Swap by swap through a nanobody interface with a Halorubellus protein

The target is a halobacterial output domain-containing protein from Halorubellus, possibly just one domain of it: MNAPSFEPTFDADDGRYHLECSWDGRDQPGLVVIQAVADVLGRDPLDLEPLQATVDVDALTKLLTRHETPSLLVTFEYADATVTIDRSGSVTIDPD

The starting nanobody, numbered sequentially rather than by an antibody scheme, was: QVQLQESGGGLVQAGGSLRLSCAASGSISSSDFMGWYRQAPGKQRELVAAINGRRVLVYANSVKGRFTISRDNAANTVYLQMNSLKPEDTAVYYCNVDDDVFGEGENNYWGQGTQVTVSS

Backbone model:
Amino acid sequence: MNAPSFEPTFDADDGRYHLECSWDGRDQPGLVVIQAVADVLGRDPLDLEPLQATVDVDALTKLLTRHETPSLLVTFEYADATVTIDRSGSVTIDPD
Amino acid sequence: QVQLQESGGGLVQAGGSLRLSCAASGSISSSDFMGWYRQAPGKQRELVAAINGRRVLVYANSVKGRFTISRDNAANTVYLQMNSLKPEDTAVYYCNVDDDVFGEGENNYWGQGTQVTVSS
Repeated sequence: MNAPSFEPTFDADDGRYHLECSWDGRDQPGLVVIQAVADVLGRDPLDLEPLQATVDVDALTKLLTRHETPSLLVTFEYADATVTIDRSGSVTIDPD
Repeated sequence: QVQLQESGGGLVQAGGSLRLSCAASGSISSSDFMGWYRQAPGKQRELVAAINGRRVLVYANSVKGRFTISRDNAANTVYLQMNSLKPEDTAVYYCNVDDDVFGEGENNYWGQGTQVTVSS
């Protein structure tokens, strides 16, 4: 996989966009969030504000990838969307 | 230094609701998390919910959809609304402030705990 391509799928039942990833594979949480939000909003990822200004990307990655971390959900607003992400690889995007 | 004052614990029947509050005195960074851990008898302390000043929210999966954390930054106060309570939610709930959501940061502060008991 040259560049990651993260294309969330719309779920009409909850009105949100969903994506499944694998954190113990090659998917990097910070890159997934940026590219998935950009895709949902129809924007160039390079035009979004820095994710680090919203969330500590290293801390997020540790939360999602550590073996001993409890099953957690992380939710934050990034750009014009609400993002929810968990250890199972589930990413949910709710545009404003 | 930071001092934490918890309130809102108590006894409630299963299916009921409680709201915890934790007010912090002192200086808290916008990147610091405020929230709750809980510890049931014979179990390890676990993160329940946390929120920082930028509204990054963290929840244990076991409380998803039932608990809601919110924060009043002007008052340095965090609230945990606990709905649809189950007997397995019975624990001592500790307010926490930390720059690391795992409670292992350098500026790590704990409240004295408040008992939540959910009877069947």

Every structure and binding outcome here comes from computation, not from experiment.

The first variant made two swaps in the binder's CDR2, R54→A and V56→P. R54 had hydrogen-bonded to the backbone of target A53, and V56 had rested against target V55 and F76. The pair was predicted to weaken binding sharply, and no reliable bound arrangement emerged. Proline lacks an amide hydrogen and restricts the backbone, so it may have distorted the neighboring binder segment that pairs with a target strand.

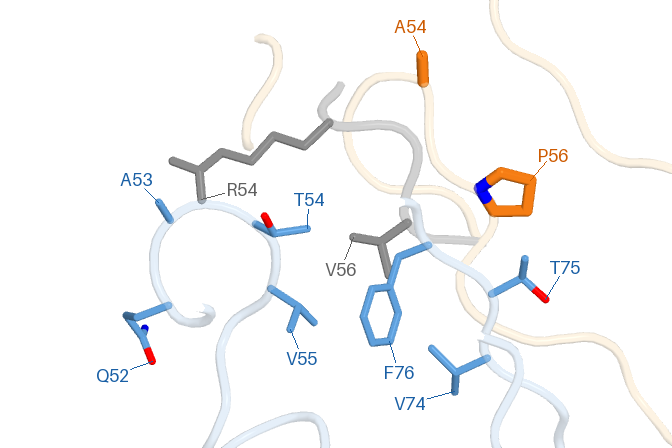
R54→A and V56→P laid onto the earlier pose near target A53, V55 and F76, with old side chains gray, new ones orange and target residues blue. Dashes in these pictures mark polar contacts in a single prediction; a bond that most other predictions lack is treated as absent in the text.

Again from the starting design, R54→Q was combined with Y59→N, also in CDR2. Besides R54's bond to target A53, this involved Y59, whose backbone bonded to that of target L73. Predicted binding weakened. Q54 only brushed target T54, while N59 kept the backbone bond. A small polar side chain may be a poor neighbor for leucine, though either swap could be responsible.

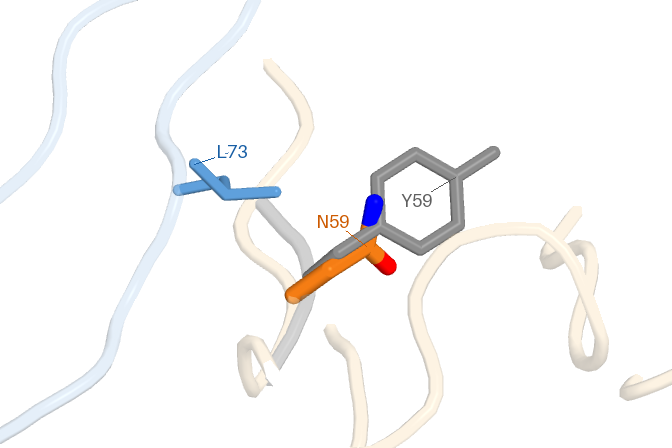
Y59→N beside target L73.

R55→K and F102→Y changed a CDR2 arginine that formed a salt bridge with target E77 and a CDR3 ring that lay against target L63 and T69. Binding was predicted to stay about the same. K55 lost the bridge and grazed target T75 and F76, while Y102 kept both contacts and added a hydrogen bond to T69. Either these polar interactions mattered little or the gain and loss canceled.

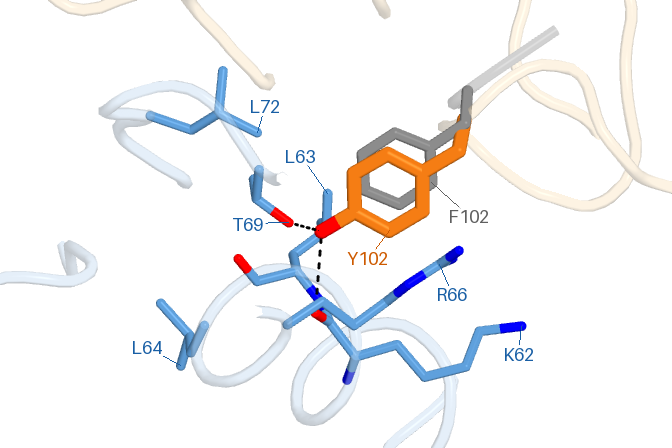
F102→Y among target L63, R66 and T69.

Next came R54→P, replacing the partner of target A53, with V58→I, where the CDR2 valine sat on target L72 and V74. This left predicted binding essentially unchanged, so the starting sequence remained the working design. P54 made no lasting contact and binder V56 lost target F76, but I58 covered the same two residues as before. Isoleucine probably fit because it shares valine's branched, nonpolar character, and the A53 bond looked dispensable.

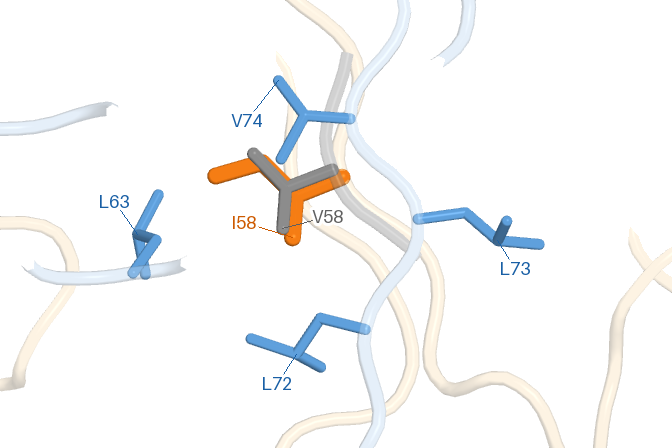
V58→I against target L63, L72 and V74.

V56→L and L57→S altered the valine on target V55 and F76 and the adjacent CDR2 leucine, whose backbone bonded to that of target T75. Together they were predicted to weaken binding. L56 now reached target A59, V74 and F76, and S57 kept the backbone bond while touching T75. Binder V58 lost target V74, however, so the longer leucine may have disturbed its neighbor's packing.

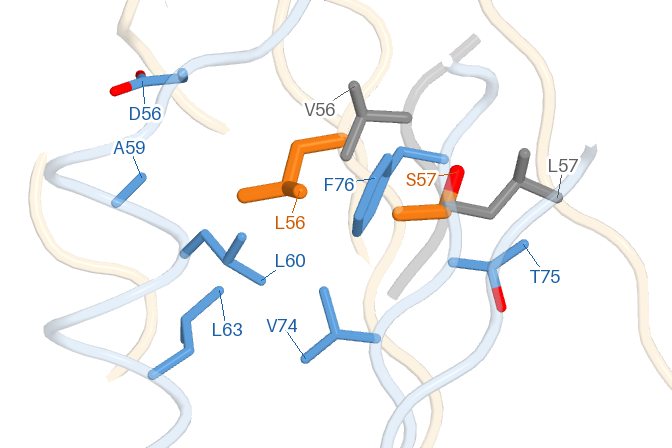
V56→L and L57→S near target A59, V74, T75 and F76.

L57→F and Y59→R changed both residues whose backbones paired with target T75 and L73. The prediction was for weaker binding. Both bonds survived, and each new side chain even leaned on its partner, so the contacts do not explain the decline.

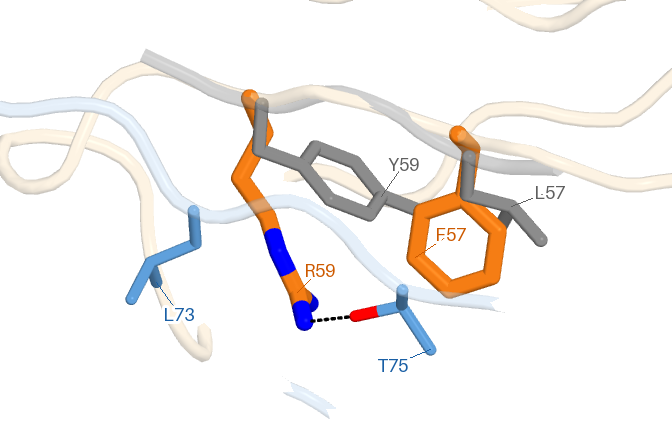
L57→F and Y59→R opposite target T75 and L73.

V58→E and Y59→W replaced the valine on target L72 and V74 and the tyrosine paired with target L73. Predicted binding fell steeply, and the variant could not be placed on the target with confidence. Burying a carboxylate against two hydrocarbon side chains is costly, making glutamate the likelier cause, although the bulky tryptophan may have contributed.

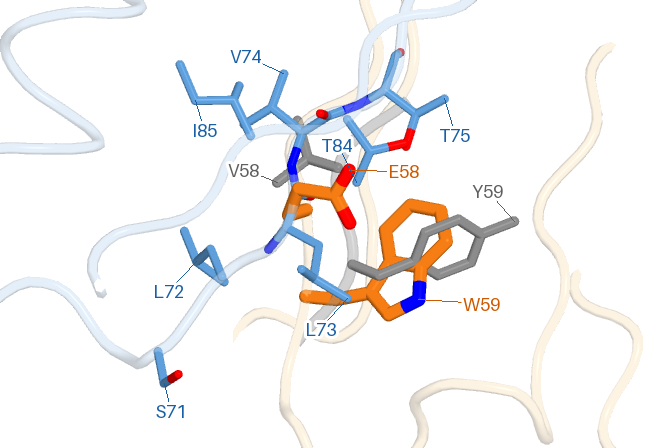
V58→E and Y59→W laid onto the earlier pose along target L72, L73 and V74.

R55→P and F102→L revisited the salt bridge to target E77 and the ring on target L63 and T69. This pair was predicted to strengthen binding and became the working design. P55 only skimmed target T75, F76 and E77, L102 retained L63, and binder V56 lost F76. The contacts alone do not account for the gain. Proline may have steadied the CDR2 turn, or leucine may have fitted more easily beside the target's helix.

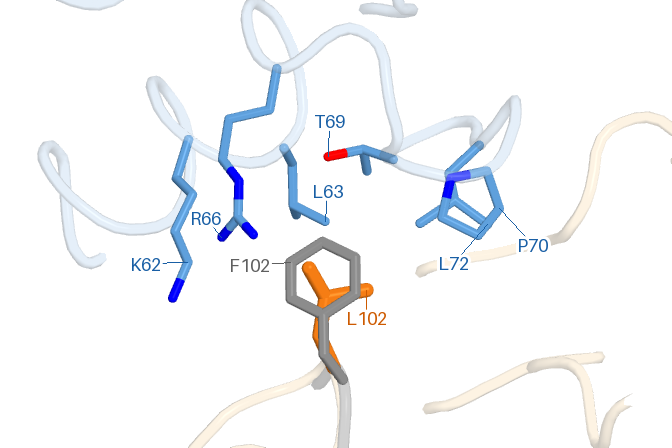
F102→L near target L63, R66, T69 and P70.

On that new background, V56→W and Y59→L replaced the valine touching target V55 and the tyrosine bonded to target L73. Binding was predicted to weaken. W56 spread across target V55, D56, A59, L60 and F76, and L59 kept the backbone bond while nestling against L73. Wider coverage did not rescue the pair, perhaps because tryptophan crowded the site or because position 59 prefers a six-membered ring.

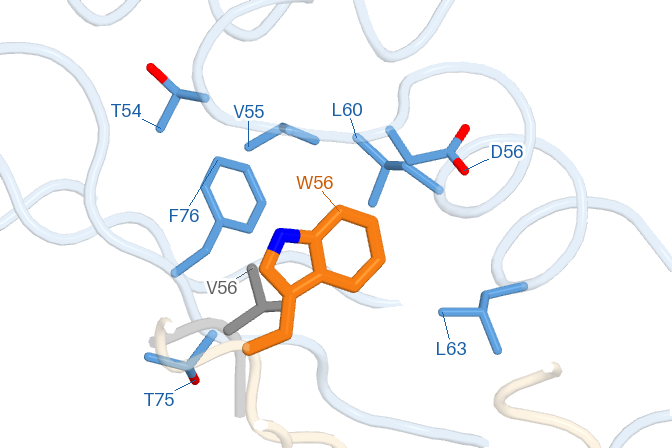
V56→W among target V55, D56, L60 and F76.

Y59→F removed the hydroxyl from the residue paired with target L73, and D100→E lengthened a CDR3 side chain that had only grazed target K62. Predicted binding strengthened, and both swaps joined the working design. F59 kept the backbone bond and laid its ring on L73, while E100 had no stable partner. Binder L102 gained target P70, and framework L47 lost target L72. A nonpolar ring on leucine is a plausible benefit, but the two swaps were not tested separately.

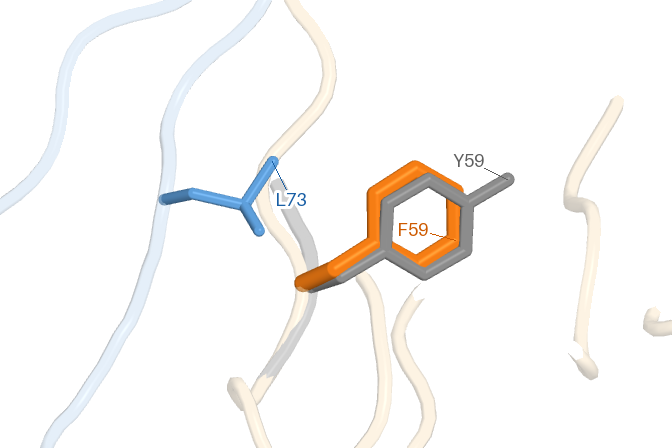
Y59→F next to target L73.

P55→K and L57→E put charges in place of the proline skimming target T75 and F76 and the leucine backbone-bonded to T75. The predicted effect on binding was negligible, and neither was kept. Both positions held their contacts, although binder R54 lost its bond to target A53. Side chains alternate sides along a strand, so E57 probably pointed toward solvent, away from the nonpolar patch under position 58.

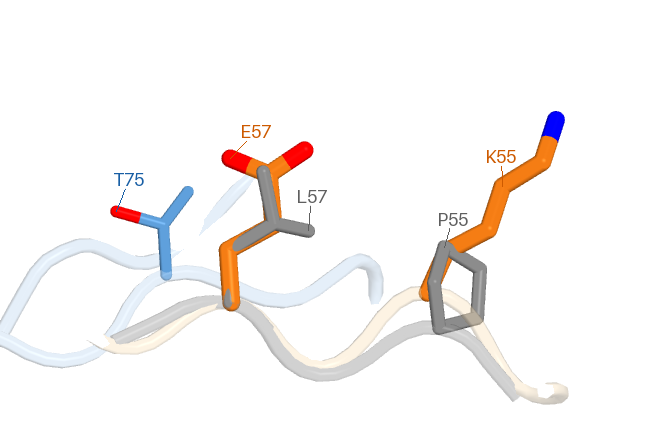
P55→K and L57→E near target T75.

F59→Y restored the hydroxyl on the ring lying against target L73, while E104→D shortened a CDR3 residue that formed a salt bridge with target R66. Predicted binding held about level, and the working design stayed put. Y59 both bonded to and rested on L73, D104 lost steady contact, and binder L102 lost target L63. The bridge thus seemed optional, and the result cast doubt on crediting the earlier gain to phenylalanine alone.

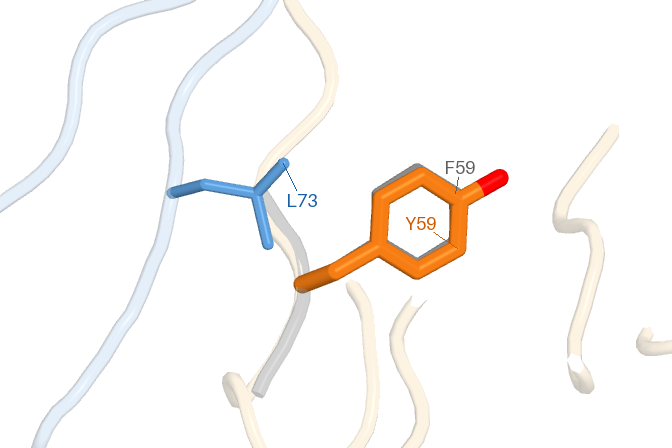
F59→Y alongside target L73.

R54→H and V56→M replaced the residues contacting target A53 and V55, respectively. No real change in binding was predicted, and neither was adopted. H54 brushed target T54, and M56 reached target D56, L60 and V74. Binder F33 gained target A59, and binder E100 formed a salt bridge with target K62. Binder V58 traded target V74 for L63, and binder L102 lost target P70. Flexible methionine seems to have been accommodated by a reshuffle whose gains and losses balanced.

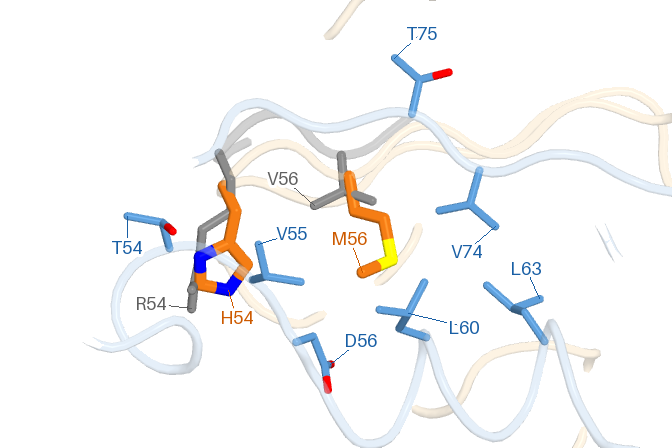
R54→H and V56→M near target T54, D56, L60 and V74.

L57→Y and V58→A changed the backbone partner of target T75 and the valine covering target L72 and V74. They were predicted to weaken binding greatly. Y57 kept its bond and touched T75, but A58 merely grazed target L73. Binder V56 lost target V55, binder F59 lost its packing on L73, and framework N61 lost its backbone bond to target S71. New contacts from binder F33 and V101 to target A59, K62 and L63 did not compensate. Alanine probably left a gap that unsettled the strand pairing, though tyrosine may share the blame.

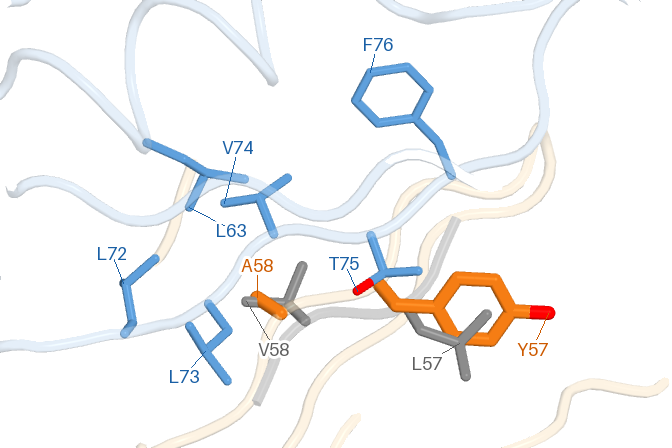
L57→Y and V58→A along target L72, L73, V74 and T75.

L57→V and F59→Y were conservative swaps at the residue bonded to target T75 and the ring resting on target L73. A large loss of binding was predicted. Both backbone bonds remained, but Y59 no longer packed on L73. Since F59→Y had been tolerated alongside E104→D, suspicion falls on valine or the combination, although the contacts hardly explain so big a drop.

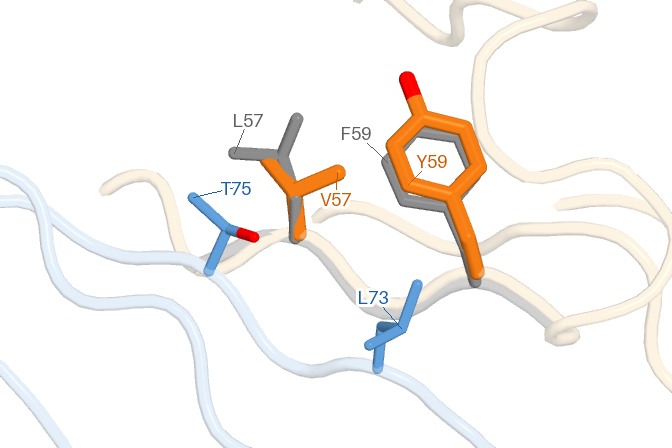
L57→V and F59→Y across from target T75 and L73.

P55→V and L57→F replaced the proline lightly touching target T75 and F76 and the leucine paired with T75. Predicted binding was far weaker. Both positions kept those contacts, but binder F59 came off target L73, and binder L102 exchanged target P70 for R66. Every variant with a ring at 57 fared poorly, suggesting that it sits badly there, though it never appeared alone.

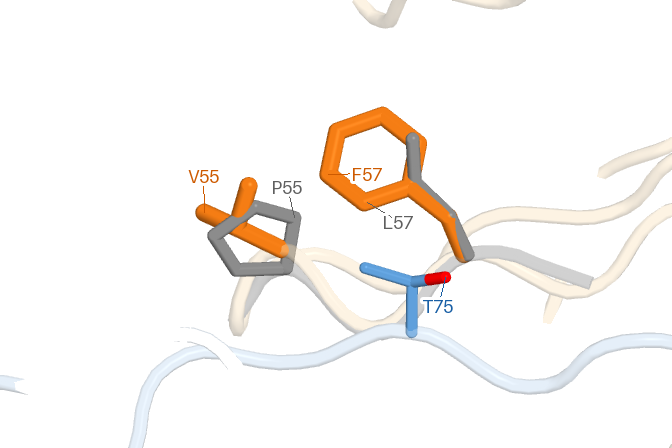
P55→V and L57→F near target T75.

R54→S and L102→R replaced the arginine bonded to target A53 and the leucine nestled against target L63, T69 and P70. The pair was predicted to weaken binding and was dropped. S54 barely reached target T54, and R102 gave up the leucine's packing and sat near target R66. Since other variants had tolerated losing the A53 bond, lost packing and repulsion between the arginines are the likelier causes.

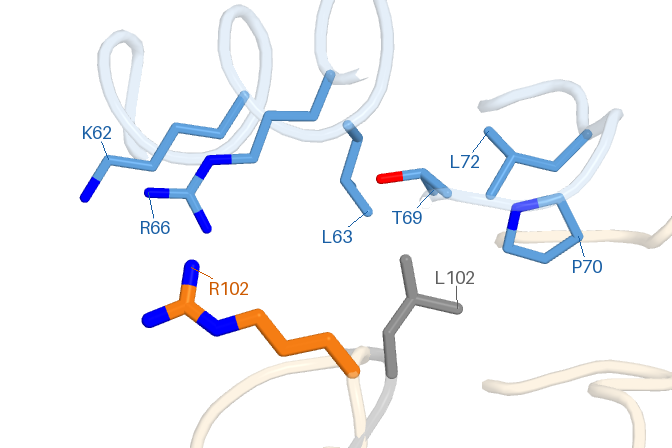
L102→R near target L63, R66, T69 and P70.

The best design overall carried R55→P, Y59→F, D100→E and F102→L, and was predicted to bind far more strongly than the start, with a confidently modelled interface: QVQLQESGGGLVQAGGSLRLSCAASGSISSSDFMGWYRQAPGKQRELVAAINGRPVLVFANSVKGRFTISRDNAANTVYLQMNSLKPEDTAVYYCNVDDEVLGEGENNYWGQGTQVTVSS

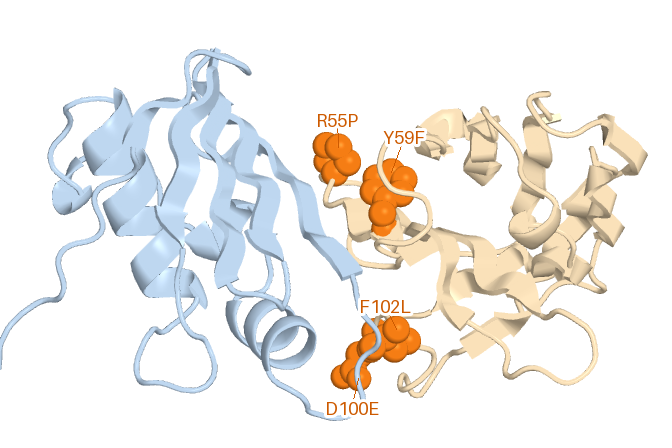
The final complex, with the target pale blue, the binder pale orange and the side chains from R55→P, Y59→F, D100→E and F102→L as orange spheres.

For this target, the predictions favor a binder that pairs with the strand around L73 and covers the nonpolar surface beside it. Binder residues 57, 59 and 61 supply backbone bonds to target T75, L73 and S71, with framework K64 also resting on L73. The favored binder side chains are valine or isoleucine at 58 over target L72 and V74, phenylalanine or sometimes tyrosine at 59, leucine at 57, and valine or methionine at 56. In CDR3, V101 and L102 cover target L63, and the leucine extends to T69 and P70. Proline suited the binder at 55, while the bond to target A53 and the salt bridges to target E77 and R66 appeared expendable.

The predictions argue against charge or a very small side chain at binder position 58, proline or tryptophan at 56, rings, valine or serine at 57, and a positive charge at 102 beside target R66. Because all swaps came in pairs, these preferences remain inferences about predicted binding.